# Side-chain changes in a minibinder for a winged helix-turn-helix regulator

The starting design was a 67-residue minibinder with two helices set against a winged helix-turn-helix transcriptional regulator from Leuconostoc holzapfelii. All structures here were modeled, so every effect on binding is a prediction rather than a measurement.

Target sequence: MTEYSTLSDFIGVYMSSLKHMETMLSQPMRQFGISFEQWLIMASISHSEQPLTLTEIAAERDVTKGAVGRQLKPLLELKFITQTPDEKDRRRIFLTLTTEGQRVEAEISKRVKARSKQWIDAFGLEEARELLRGVHRFDDLIMQPALNGENIEKL

Starting binder: MSEILKRIYRASFIILVIVQSLYFYLQDNNDDSEEGKEELKETKKLMYKLMRINKSLAKKLKELEKQ

Structure prediction before any mutation:
Amino acid sequence: MTEYSTLSDFIGVYMSSLKHMETMLSQPMRQFGISFEQWLIMASISHSEQPLTLTEIAAERDVTKGAVGRQLKPLLELKFITQTPDEKDRRRIFLTLTTEGQRVEAEISKRVKARSKQWIDAFGLEEARELLRGVHRFDDLIMQPALNGENIEKL
Amino acid sequence: MSEILKRIYRASFIILVIVQSLYFYLQDNNDDSEEGKEELKETKKLMYKLMRINKSLAKKLKELEKQ
């Protein structure tokens, strides 16, 4: 009796903890009115030695140009990025961070990296690497063959 | 079905958090070796893939809740 009640309470706390973690993960970006995905776009632009195109960002993320474009619109409105068409090929759109965009990106990056260091130090660097290897192995041996109609049992 | 999707989403989210944390850790703690650069690149690719999976799962769960 008590054990089942305790388990039910634990499940409730666990589900609440996931929501809390999602909120905590997004907090650095939320302070500036952007999403985690939008910050990652800014980070990609910041790390590139040359202006990135919308097409390059879409390719890197394996998503459509339309999906990236929707993410870019709030960044343009907040004036964190600027957009300049290529004069030689007007279908190409170059993206760069504004001065304010650079400051915002750097501030978020600092907070995310500090948090990531704390979590990896506690979890274990090699343990995180082992998890990645396991995910890749599952993807290679099970998920990709299933998606291609290959040599595994279908669900 | 909704319960199965919630469990899958939960597992996927935990994996994503660890992969994201590793990626950002490696950005600051990776050397300039070719092995280090490749590890960073592969971790980034996995992070983006997991983000897409999580977004798809969250969307499906939201659609089921509207019914």

Binder helix 1 supplied much of the nonpolar interface. Its I18 lay against target F123, A128 and L131, its F24 against target F36, W39, L40 and V112, and its Y25 against target K117, I120 and L125. Helix 2 mixed packing with charge pairing: binder E39, K44, K49, R52 and K55 formed salt bridges with target R129, E60, D139, D62 and E37, respectively. Each round changed the parent, meaning the best design up to then.

## Round 1

I15V, Q20Y and K55M together scored below the starting design, which remained the parent. Binder Q20 had rested on target F36, and the larger tyrosine also reached L25 and V112. Methionine at 55 stayed against target E37 but could not keep the salt bridge, while position 15 still only grazed target V135. Binder F24 also lost target F36, so crowding or the missing charge pair may have outweighed the added packing.

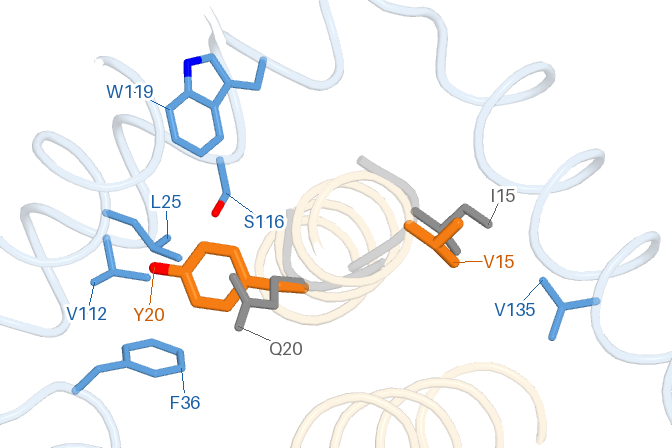
Q20Y and I15V, with old side chains gray, new ones orange, and target residues including L25, F36, V112 and V135 blue. Only one of the repeated predictions is pictured each time, with dashes for its possible hydrogen bonds; some don't hold up in repeat predictions, and the text doesn't count them.

## Round 2

Predicted binding was weaker with K44I and Y48H. Isoleucine gave up the salt bridge to target E60 and found no stable partner. Binder Y48 had covered target E60 and R61, whereas histidine reached only R61. Both changes withdrew from E60, a plausible source of the penalty.

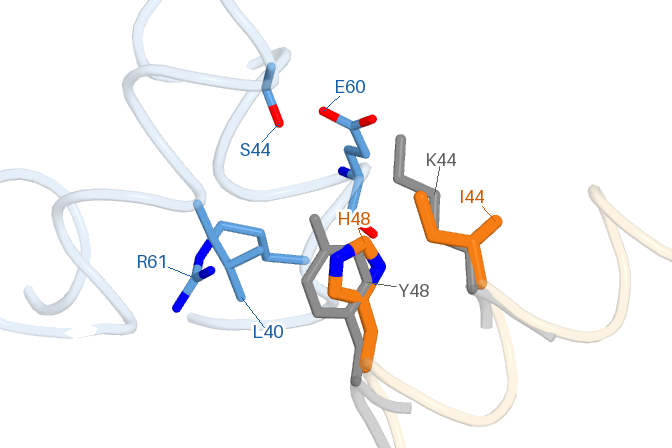
Y48H and K44I beside target L40, S44, E60 and R61.

## Round 3

The combination of Y9H, S21D and L22F was computed to be unfavorable. Histidine lost the tyrosine's hydrogen bond to target E22. Aspartate at 21 left target I120 and paired with R115, while phenylalanine at 22 spread onto target I120, L125 and R129. The binder shifted, and its I18 lost target F123 and A128, suggesting that the new contacts came at the expense of existing hydrophobic packing.

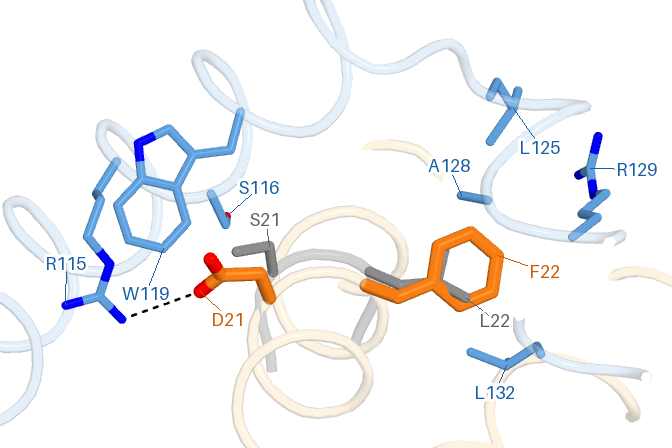
L22F and S21D among target R115, S116, W119, L125 and L132.

## Round 4

The variant carrying I18S, E42Y and Y48K scored far below the parent. It could not be placed reliably on the target, so its contacts were unknown. In the parent, I18 met nonpolar target F123, A128 and L131, Y48 lay on target E60 and R61, and E42 only brushed target H136. A small polar serine would suit that nonpolar patch poorly, though no change was isolated.

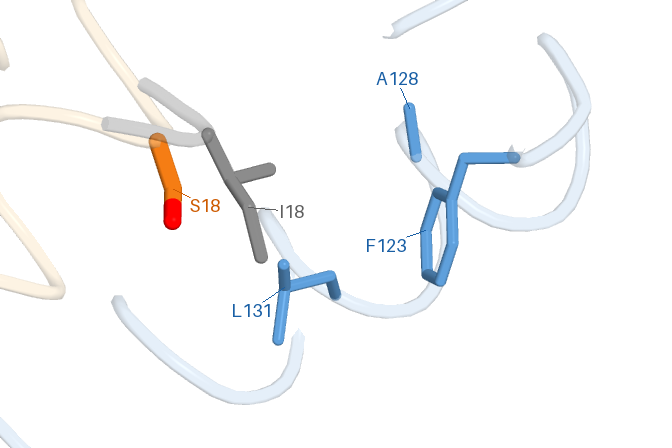
I18S with target F123, A128 and L131.

## Round 5

With V19A, E39L and E42R, the design was expected to be a weaker binder. Alanine still touched target L132, and position 42 remained at the fringe of target H136. The clearest difference was at binder 39, where leucine lay against target R129 without balancing its charge. That lost salt bridge may explain the drop.

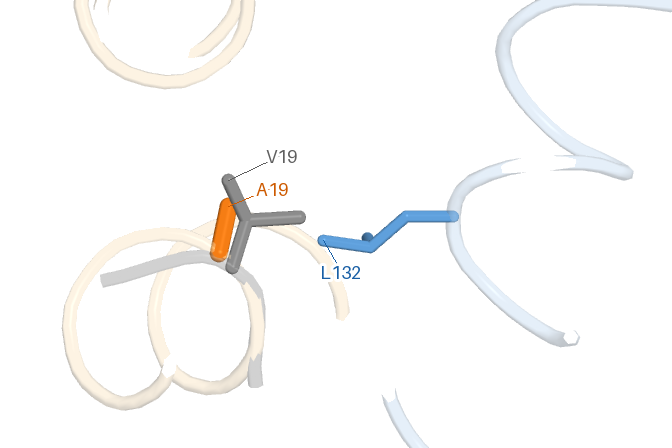
V19A next to target L132.

## Round 6

Pairing Q20E with Y48H weakened predicted binding. Glutamate kept the contact with target F36 but put a charge beside a nonpolar ring. Histidine at 48 this time held target E60 and lost R61. As in round 2, the smaller ring did not span both, although either change could have been responsible.

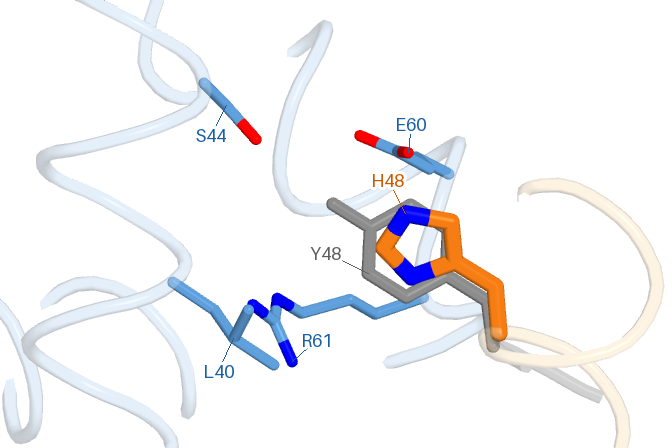
Y48H near target L40, S44, E60 and R61.

## Round 7

I18L and Q27L scored about level with the parent and were not kept. Leucine at 18 retained target F123 and L131 while losing A128, and leucine at 27 lay against target K113 as glutamine had. The patch around binder 18 appeared to accept a differently branched aliphatic side chain.

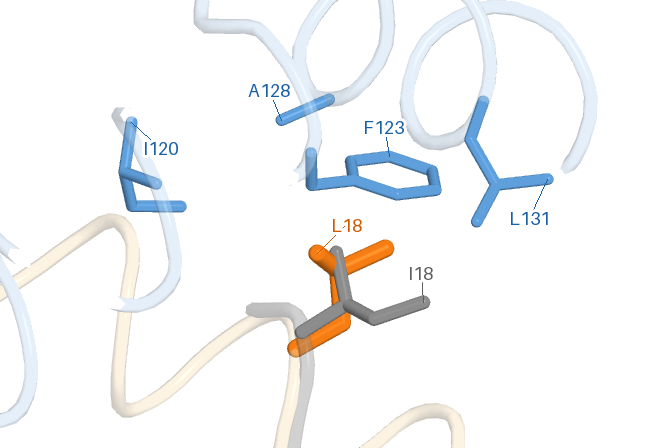
I18L with target I120, F123, A128 and L131.

## Round 8

R10E with Q27L left predicted binding essentially unchanged, and the parent stood. Position 10 packed against target M15 and L18 with either charge, which suggested that its carbon chain was what this surface used. Binder L27 again met target K113. The hydrogen bond from binder Y9 to target E22 disappeared without an evident net cost.

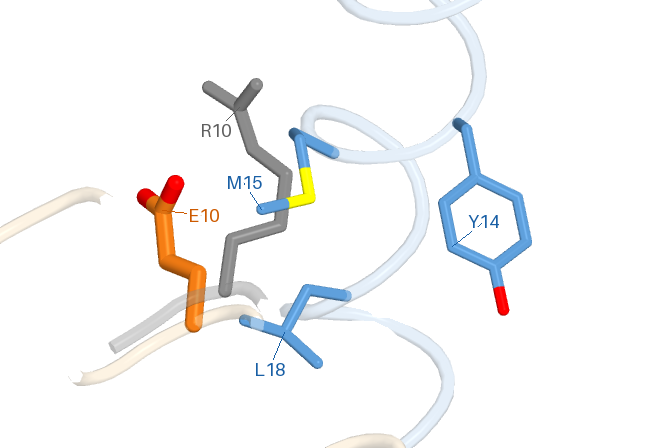
R10E beside target Y14, M15 and L18.

## Round 9

Y25T and K44Y were computed to be strongly unfavorable. Threonine kept target I120 and hydrogen-bonded to the S116 backbone, but lacked the ring's reach to K117 and L125. Tyrosine at 44 replaced the salt bridge to target E60 with a glancing contact. Other losses included the pairing of binder D28 with target K113. A new hydrogen bond apparently could not make up for so much.

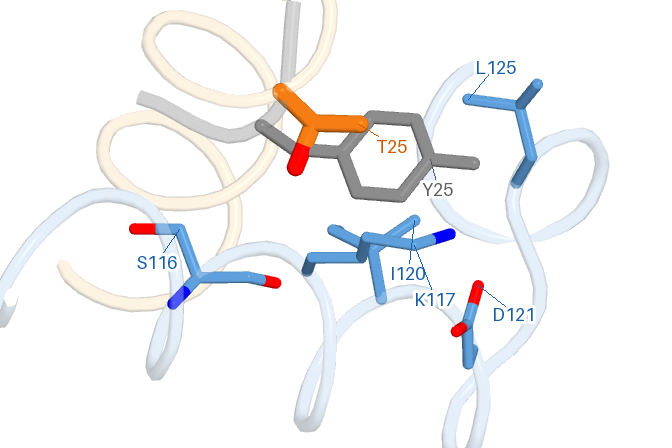
Y25T among target S116, K117, I120, D121 and L125.

## Round 10

The changes V17M and L22Y were computed to be roughly neutral and were not adopted. Methionine kept target M21 but lost W119. Tyrosine extended the leucine's packing to target L125 and R129 and hydrogen-bonded to the latter, while binder E39 lost its salt bridge to that same arginine. Gains and losses may have canceled.

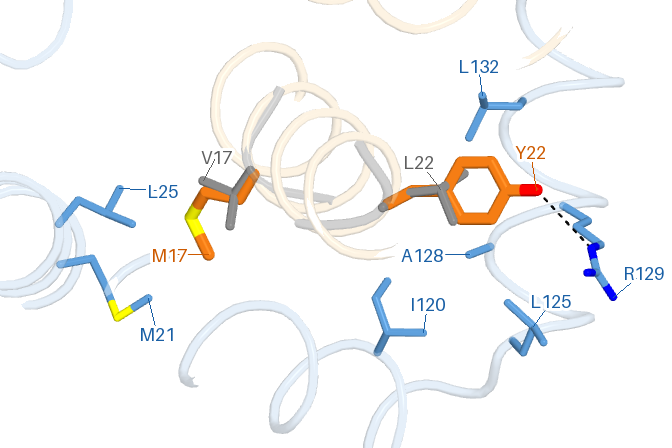
L22Y and V17M with target M21, L125, A128, R129 and L132.

## Round 11

With I18V and L22F, the design scored close to the parent, which was retained. Valine held target F123 and L131 but not A128, and phenylalanine added target I120, L125 and R129. The wider packing brought no net gain. Since L22F was tolerated here, Y9H or S21D became the likelier cause of the decline in round 3.

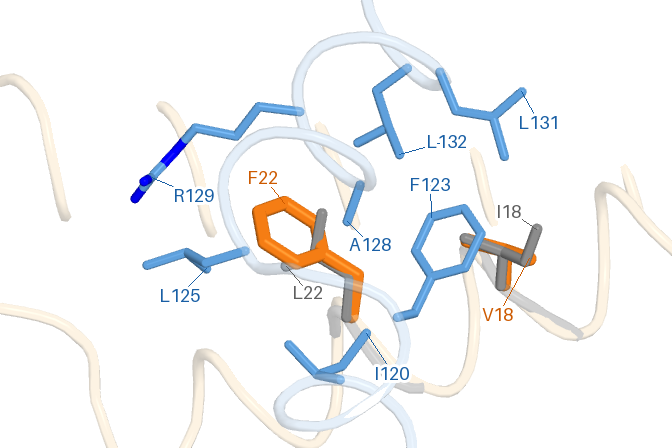
L22F and I18V against target I120, F123, L125, R129 and L131.

## Round 12

Predicted binding hardly moved with I14V, V19S and L22M, so none was carried forward. Position 14 remained marginal to target Y14, and serine at 19 largely let go of target L132. Methionine at 22 kept L132 and exchanged target A128 for I120, L125 and R129, possibly offsetting the serine's shorter reach.

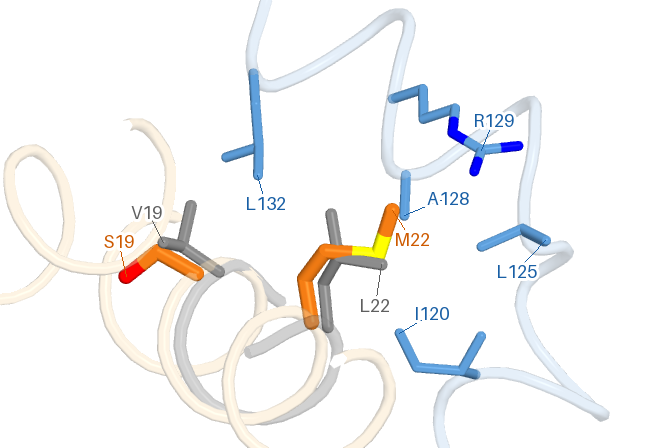
L22M and V19S near target I120, L125, A128, R129 and L132.

## Round 13

V19T and Q20I scored above the parent, and this variant became the new parent. Threonine, similar to valine in shape, stayed on target L132. Isoleucine kept the glutamine's contact with target F36, although binder F24 lost that ring. The contacts alone did not explain the gain. A compact nonpolar side chain may suit F36 better than glutamine, glutamate or bulky tyrosine, but Q20I was never tested alone.

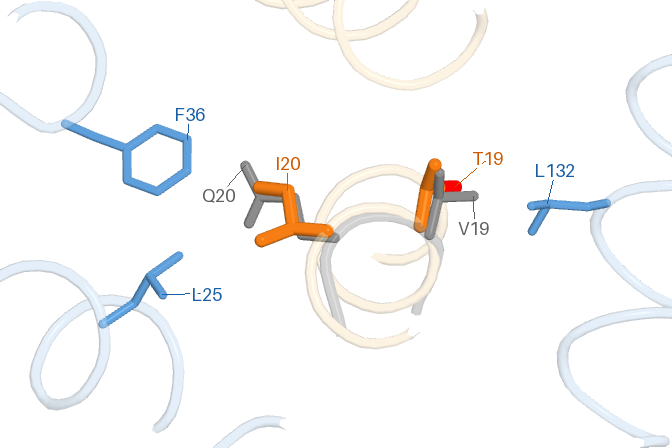
Q20I and V19T with target L25, F36 and L132.

## Round 14

Adding S21G and L26Y made predicted binding much weaker. In the parent, S21 fitted against target S116, W119 and I120, whereas glycine only skimmed S116 and I120. Tyrosine at 26 made firmer contact with target L125, but distant packing loosened, including binder R52 on target V63. Glycine may have left a gap and destabilized the helix.

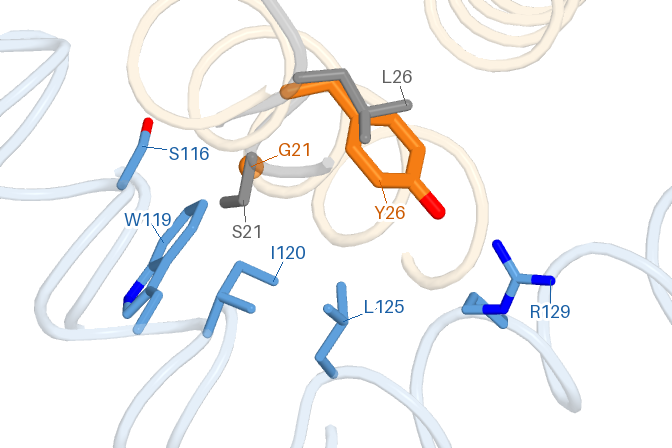
S21G and L26Y beside target S116, W119, I120, L125 and R129.

## Round 15

F13Y and N30S scored on a par with the parent and were set aside. The ring at 13 stayed against target E22 and traded L18 for M21, so the site seemed to have room for a hydroxyl. Binder position 30, in a loop, had no lasting target contact before or after.

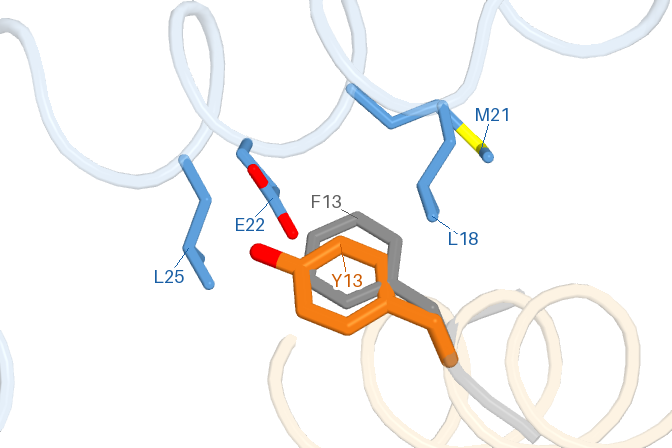
F13Y among target L18, M21, E22 and L25.

## Round 16

The design with F13L, F24K and Q27S was expected to be a much weaker binder. Lysine at 24 kept target V112 and K113 and hydrogen-bonded to S109, but abandoned W39 and L40. Leucine at 13 scarcely reached target L18 and E22, and serine at 27 lost already faint contacts. Removing the aromatic packing was the likely cost, though the share of each ring was unresolved.

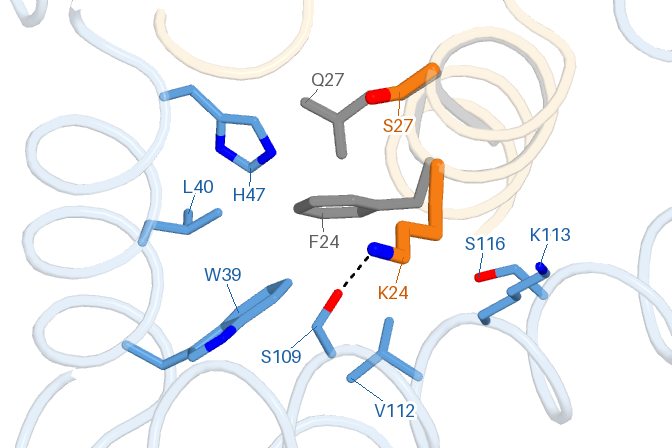
F24K and Q27S with target W39, L40, S109, V112 and K113.

## Round 17

Predicted binding was stronger with E3D, R10I and A58K, and all were kept. Isoleucine at 10 retained target M15 and L18 and added Y14, matching a nonpolar side chain to a nonpolar surface. Lysine at 58 formed a salt bridge with target E22, where alanine had made no steady contact. Position 3 stayed off the interface, so R10I, A58K or both probably supplied the gain.

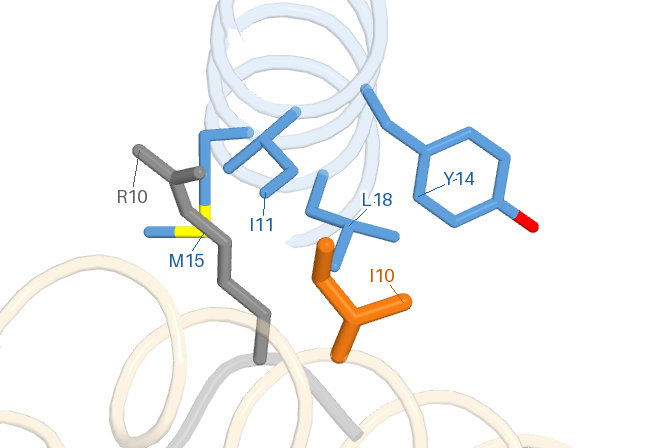
R10I beside target I11, Y14, M15 and L18.

## The final design and what the predictions favor

Best design overall: MSDILKRIYIASFIILVITISLYFYLQDNNDDSEEGKEELKETKKLMYKLMRINKSLKKKLKELEKQ

This design carried V19T and Q20I from round 13 and E3D, R10I and A58K from round 17. It scored far above the start, and its interface was modeled with confidence.

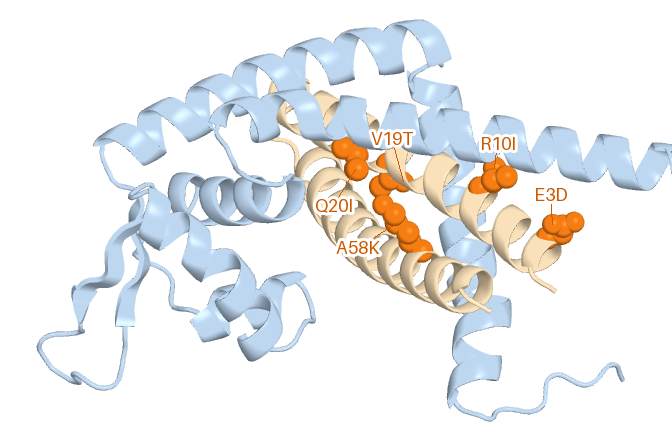
The final complex, with the target pale blue, the binder pale orange, and side chains that differ from the start as orange spheres.

Because changes always came in groups, the preferences at single positions are inferences. On binder helix 1, the predictions favor aliphatic side chains at 10, against target Y14, M15 and L18; at 18, against target F123 and L131; and at 20, against target F36. They favor aromatic rings at binder 13, 24 and 25, with F24 on target W39 and L40 and Y25 on target K117, I120 and L125. Serine suits binder 21, and threonine or valine suits 19. Position 22 accepts larger side chains without evident benefit.

On helix 2, the predictions favor Y48 across target E60 and R61, along with complementary charges: binder E39, K44, K55 and K58 opposite target R129, E60, E37 and E22. They argue against exchanging those salt bridges for uncharged side chains, removing the aromatic rings, or placing serine at binder 18 or glycine or aspartate at 21.